Nanobody mutations against a Bradyrhizobium TIR domain-containing protein

The starting design was a 122-residue nanobody that sat against a largely hydrophobic surface of a TIR domain-containing protein from an unclassified Bradyrhizobium. All structures and binding effects were computed, not measured.

Target sequence: MAEEFEYDVAFSFCAIDEGVATQLNDFLSPRLKTFIYSERRREIAGTDGQESFSQVYGRTARLVVVLFRPEWGETPWTRVERDAIKNRSLDDGWDFTTFVPTVDRPQCRLGYRRRGCM

Starting nanobody: QVQLQESGGGLVQAGGSLRLSCAKSGRNFNILAMGWFRQAPGKEREFVAAILWQGNLPNYADSVKGRFTILRDKGMNTAYLQMNSLEPEDTAVYYCAALLFDPEKGKADLFWGQGTQVTVSS

Residues are numbered sequentially along each chain, not by an antibody scheme. Nanobody A33, F37, A50, A97 and L110 surrounded the target's helical F27. CDR2 reached target L24, L28, L32 and V100, with N59 hydrogen-bonded to the L28 backbone. CDR3 lay along target V20, Q23 and L24 and extended to loop residues T102 and D104. All mutations were in the nanobody, and each mutant was compared with the parent sequence, meaning the best design up to that point.

L99W/L110W replaced CDR3 leucines that touched target Q23 and L24 (L99) and F27 (L110). Predicted binding was greatly reduced. No reliable pose emerged, possibly because the indole rings needed more room than the helix left, though either mutation could have been responsible.

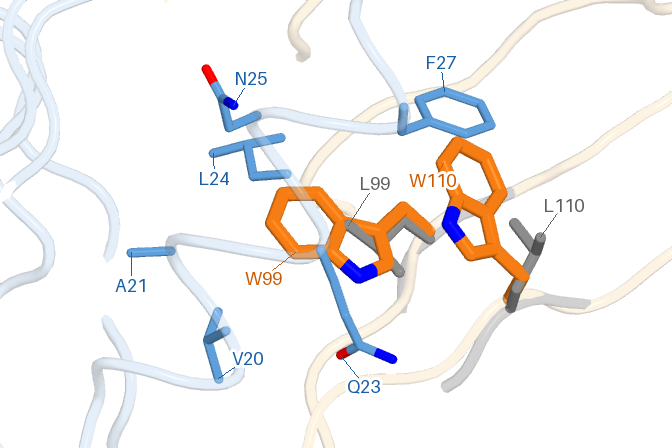
L99W/L110W overlaid on the parent pose near target Q23, L24 and F27, with old side chains gray, new ones orange and target residues blue. Each close-up shows one of several predicted models, with close polar atoms joined by dashes; some don't hold up in repeat predictions, and the text doesn't count them.

F101Y added a hydroxyl to a CDR3 ring that rested on target V20 and T102. Computed binding went up, and the mutant became the parent sequence. Tyrosine kept that packing and formed a hydrogen bond to the T102 backbone, the likely source of the gain.

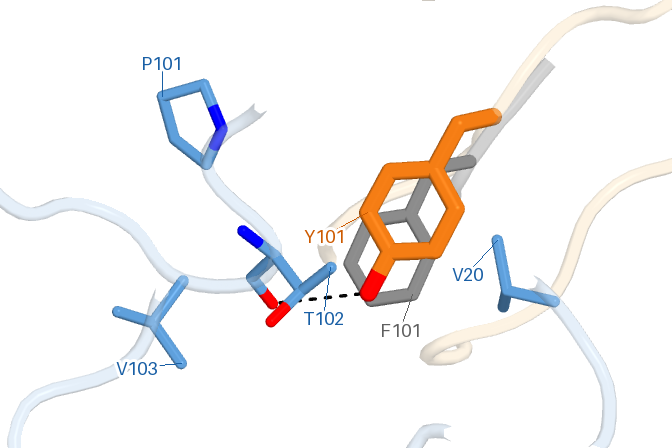
F101Y with target V20, P101, T102 and V103.

L52V/L57A shortened CDR2 leucines that met target L24 and L28 (L52) and L32 and L63 (L57). The calculation strongly disfavored the pair. The complex could not be placed with confidence, perhaps because the smaller side chains left hydrophobic surface uncovered.

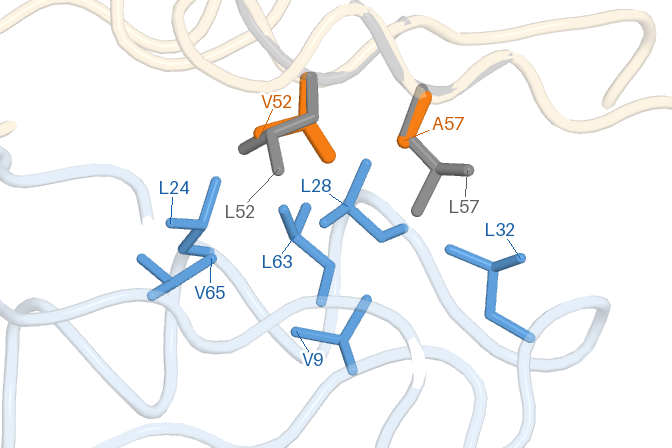
L52V/L57A overlaid on the parent pose near target L24, L28, L32 and L63.

L57F exchanged the leucine against target L32 and L63 for an aromatic residue. Predicted binding improved, and F57 was carried forward. The ring retained the old contacts and also reached V9 on a target strand, so it probably filled this nonpolar patch more completely.

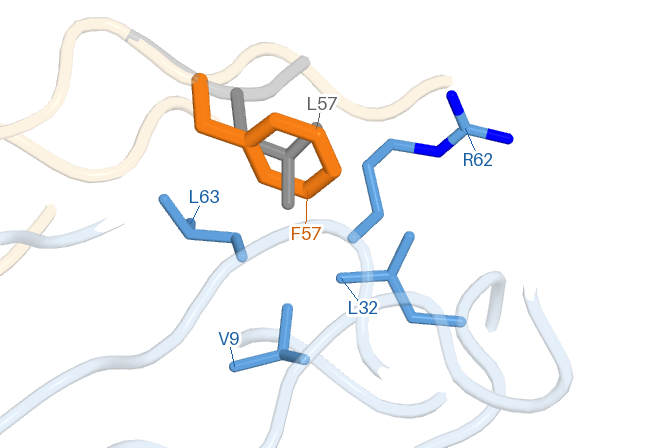
L57F with target V9, L32, R62 and L63.

L99A cut the CDR3 side chain lying on target Q23 and L24 back to a methyl group. Computed binding fell sharply, and no dependable pose remained. As a lone mutation, it suggested that the leucine's packing against the helix was central to the interface.

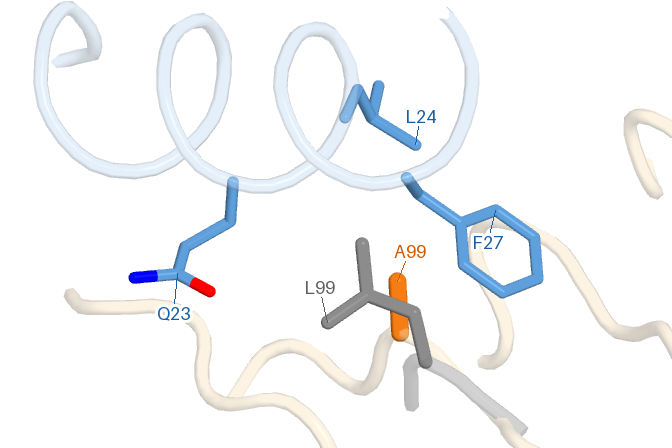
L99A with target Q23, L24 and F27.

L99F/Y101M changed the same leucine along with the tyrosine that contacted target V20 and T102. Predicted binding was much reduced. Both new residues kept the old packing partners, and nanobody P103 gained a backbone hydrogen bond with target D104. However, methionine lost the bond to T102, and the backbone bond from nanobody A108 to target Q23 disappeared. CDR3 may have shifted to a poorer fit.

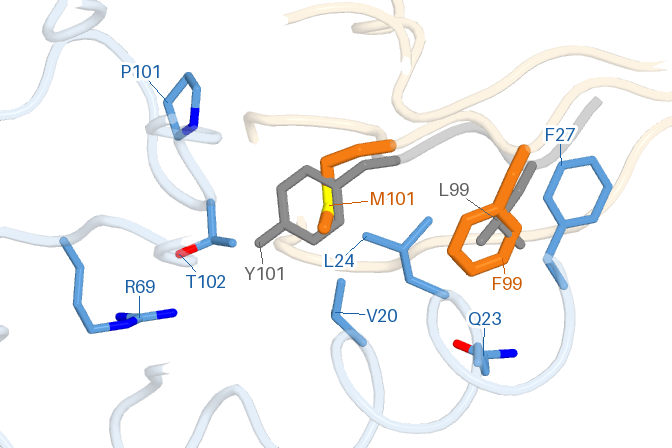
L99F/Y101M with target V20, Q23, L24, F27 and T102.

A50W put a bulky ring in place of the CDR2 alanine touching target F27. It was heavily disfavored by the calculation. The model gave no trustworthy pose, most likely because tryptophan occupied space that F27 needed.

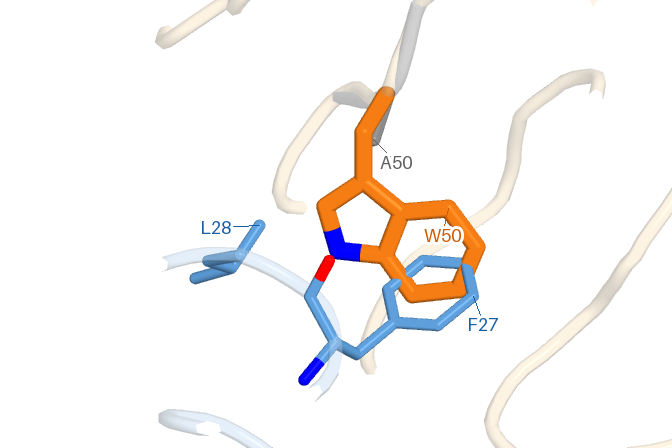
A50W overlaid on the parent pose beside target F27 and L28.

Q54E gave a negative charge to the CDR2 residue resting on target V100. Predicted binding was essentially unchanged, and the parent sequence stayed. Glutamate packed on nearby target T98 instead, apparently an even trade for a side chain of similar size.

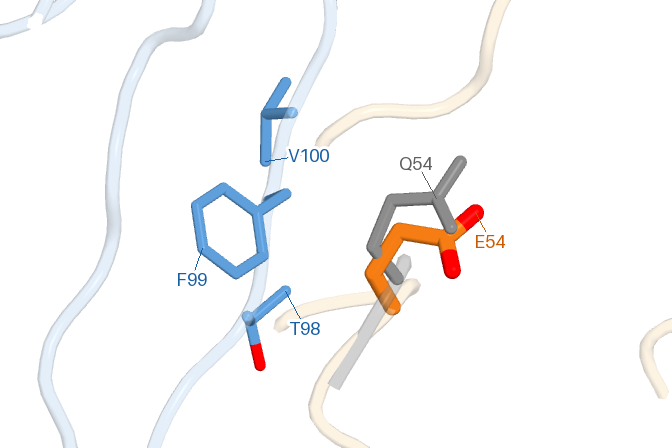
Q54E with target T98, F99 and V100.

A33D/F57W/Y101D/D109L altered CDR1 A33 (on target F27), F57 (on V9, L32 and L63), Y101 (on V20 and T102) and CDR3 D109, which only grazed Q23. Computed binding dropped steeply. No convincing pose was found. Placing aspartates against nonpolar residues was a plausible cause, but the effects could not be separated.

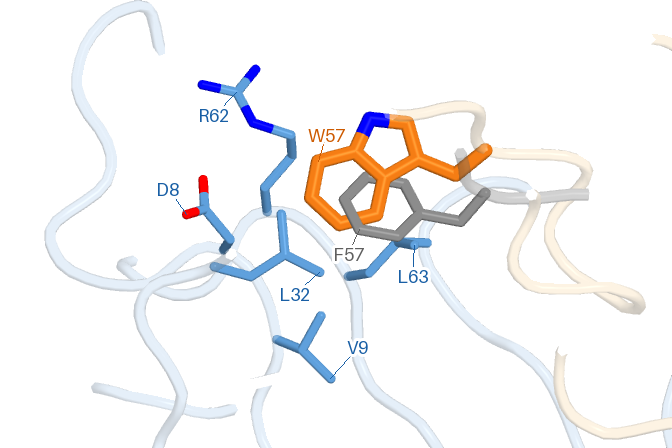
F57W, one of this mutant's changes, with target V9, L32 and L63.

N28P/Q54E/K107S/L110Q combined changes at CDR1 N28 and CDR3 K107, which had no lasting target contact, with changes at Q54 (on target V100) and L110 (on F27). The calculation favored this mutant, and all four mutations entered the parent sequence. P28 stayed clear of the target, S107 brushed V20, and E54 and Q110 kept the old partners, while framework F37 lost touch with F27. These contacts did not explain the gain. Q54E had been neutral alone, which pointed to the other mutations or their combination.

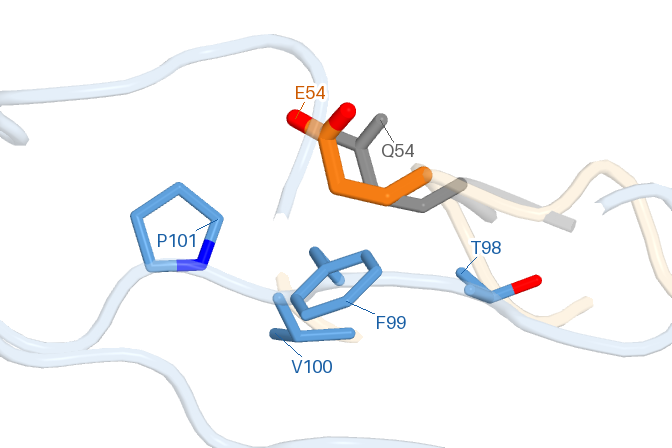
Q54E, one of this mutant's changes, with target T98, F99, V100 and P101.

In L32A/A33G/S107A/Q110E, the nanobody's own L32 in CDR1 had lightly touched target V20, L24 and V100, S107 had brushed V20, and A33 and Q110 had packed on F27. Predicted binding was far lower. The pose became uncertain. Lost CDR1 packing or a charge beside F27 could each have contributed.

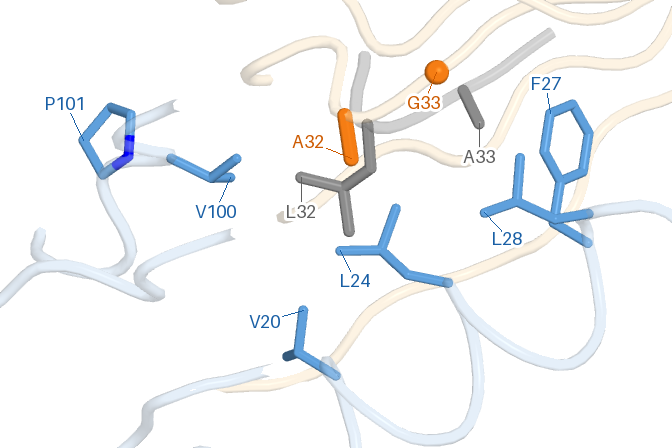
L32A/A33G from this mutant with target V20, L24, F27, L28 and V100.

F29L replaced a CDR1 phenylalanine that made no stable contact with the target. Computed binding hardly moved, and the mutation was not kept. Leucine also stayed off the interface, which probably accounted for the result.

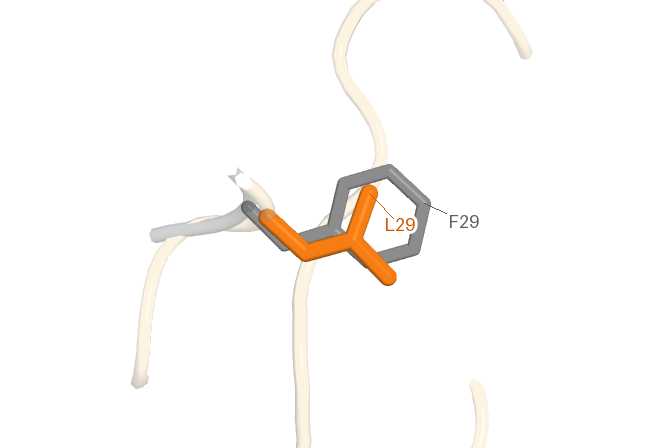
F29L, with no target residue near enough to draw.

G35L/L99Y enlarged a CDR1 glycine that just reached target F27 and the leucine that by then packed on Q23, L24 and F27. The pair was strongly disfavored by the calculation. It yielded no credible pose, consistent with crowding around F27 by either side chain.

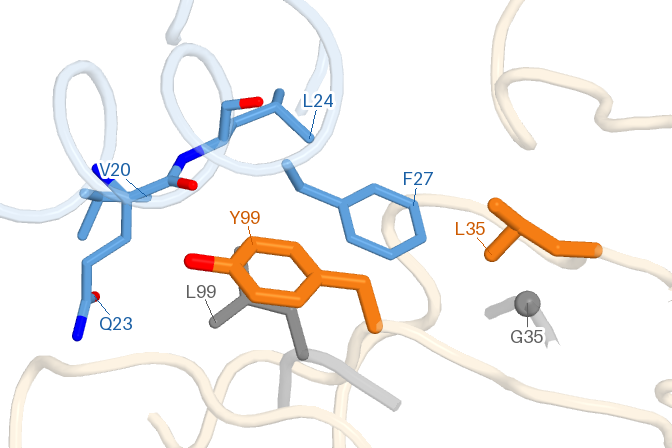
G35L/L99Y with target V20, Q23, L24 and F27.

N56G removed a CDR2 side chain with no persistent target partner. Predicted binding stayed about level, and N56 was retained. Glycine made no steady contact either, so the position seemed to contribute little.

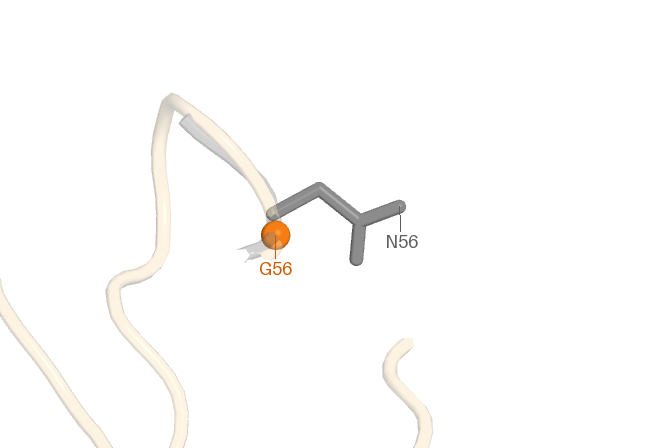
N56G, with no target residue within drawing range.

P58T/Q110V changed a CDR2 proline without a regular target contact and the glutamine on target F27. Computed binding rose, and both mutations joined the parent sequence. V110 packed on F27, while T58 remained off the target. Nanobody A33 and F57 gained contact with target L28, and F57 regained V9, which had slipped away in the parent. A salt bridge from nanobody D62 to target R31 was lost. Valine may have suited the aromatic ring better, or removing proline may have let CDR2 settle closer, but neither was tested alone.

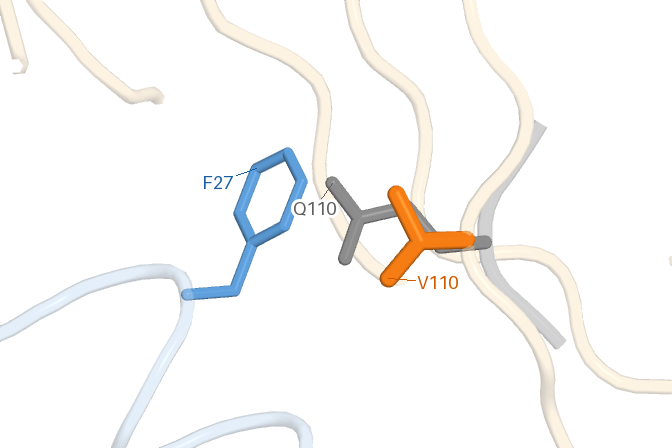
Q110V from this mutant beside target F27.

N30D charged a CDR1 position that had no consistent target contact. The calculation showed no real preference, and the parent sequence stood. The aspartate came near the like charge of target D104, but any repulsion appeared too weak to matter.

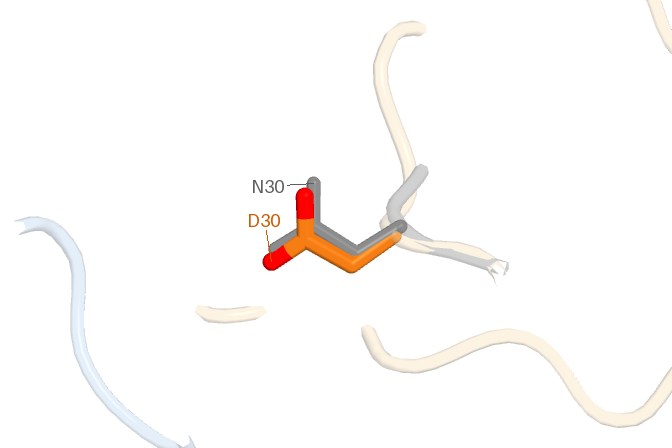
N30D, with no target residue drawn.

F29L was tried again in the updated parent sequence, where F29 still lay off the interface. Once more, predicted binding was about the same, and F29 stayed. Leucine again found no steady partner, suggesting that either hydrophobic residue served here.

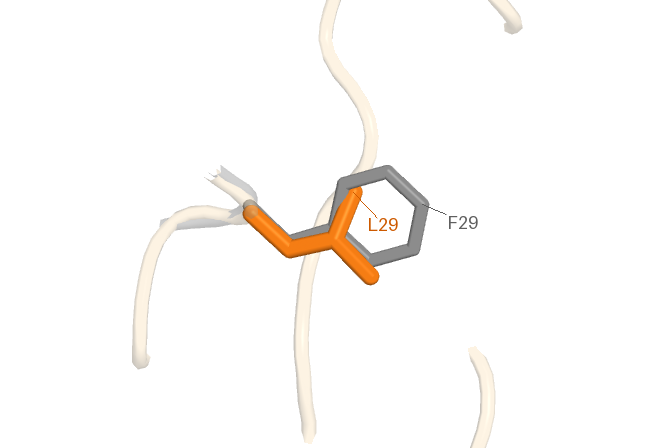
F29L in the updated parent, with no target residue close enough to show.

The best design overall was N28P/Q54E/L57F/P58T/F101Y/K107S/L110V. Its predicted binding was greatly improved over the start, and its interface was modelled with confidence.

Final nanobody: QVQLQESGGGLVQAGGSLRLSCAKSGRPFNILAMGWFRQAPGKEREFVAAILWEGNFTNYADSVKGRFTILRDKGMNTAYLQMNSLEPEDTAVYYCAALLYDPEKGSADVFWGQGTQVTVSS

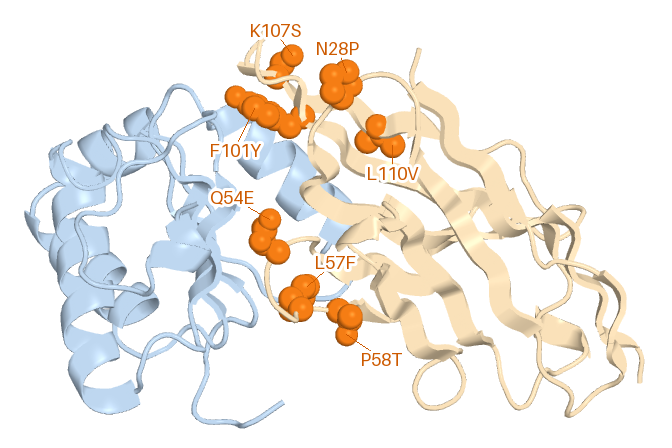
The final complex, with the target pale blue, the nanobody pale orange and side chains that differ from the start as orange spheres.

The predictions favored a close, mostly nonpolar fit around target L24, F27 and L28. Small nanobody residues at 33, 35, 50 and 97 left room for F27, while leucines at 52 and 99 covered the helix. Position 110 accepted leucine, glutamine or valine, with valine in the best design. The clearest individual gains came from phenylalanine at 57, over target V9, L32 and L63, and tyrosine at 101, which paired packing on V20 with a hydrogen bond to the T102 backbone. The best design also held hydrogen bonds from N59 to the backbone of target L28 and P30, and from the A108 backbone to target Q23.

The calculation argued against enlarging A50 or shrinking L99. Mutants with an aromatic residue at 99, shortened leucines at 52 and 57, or an acidic residue beside target F27 were also disfavored, although each carried more than one change. The substitutions tried at nanobody positions 29, 30, 54 and 56 made little predicted difference on their own.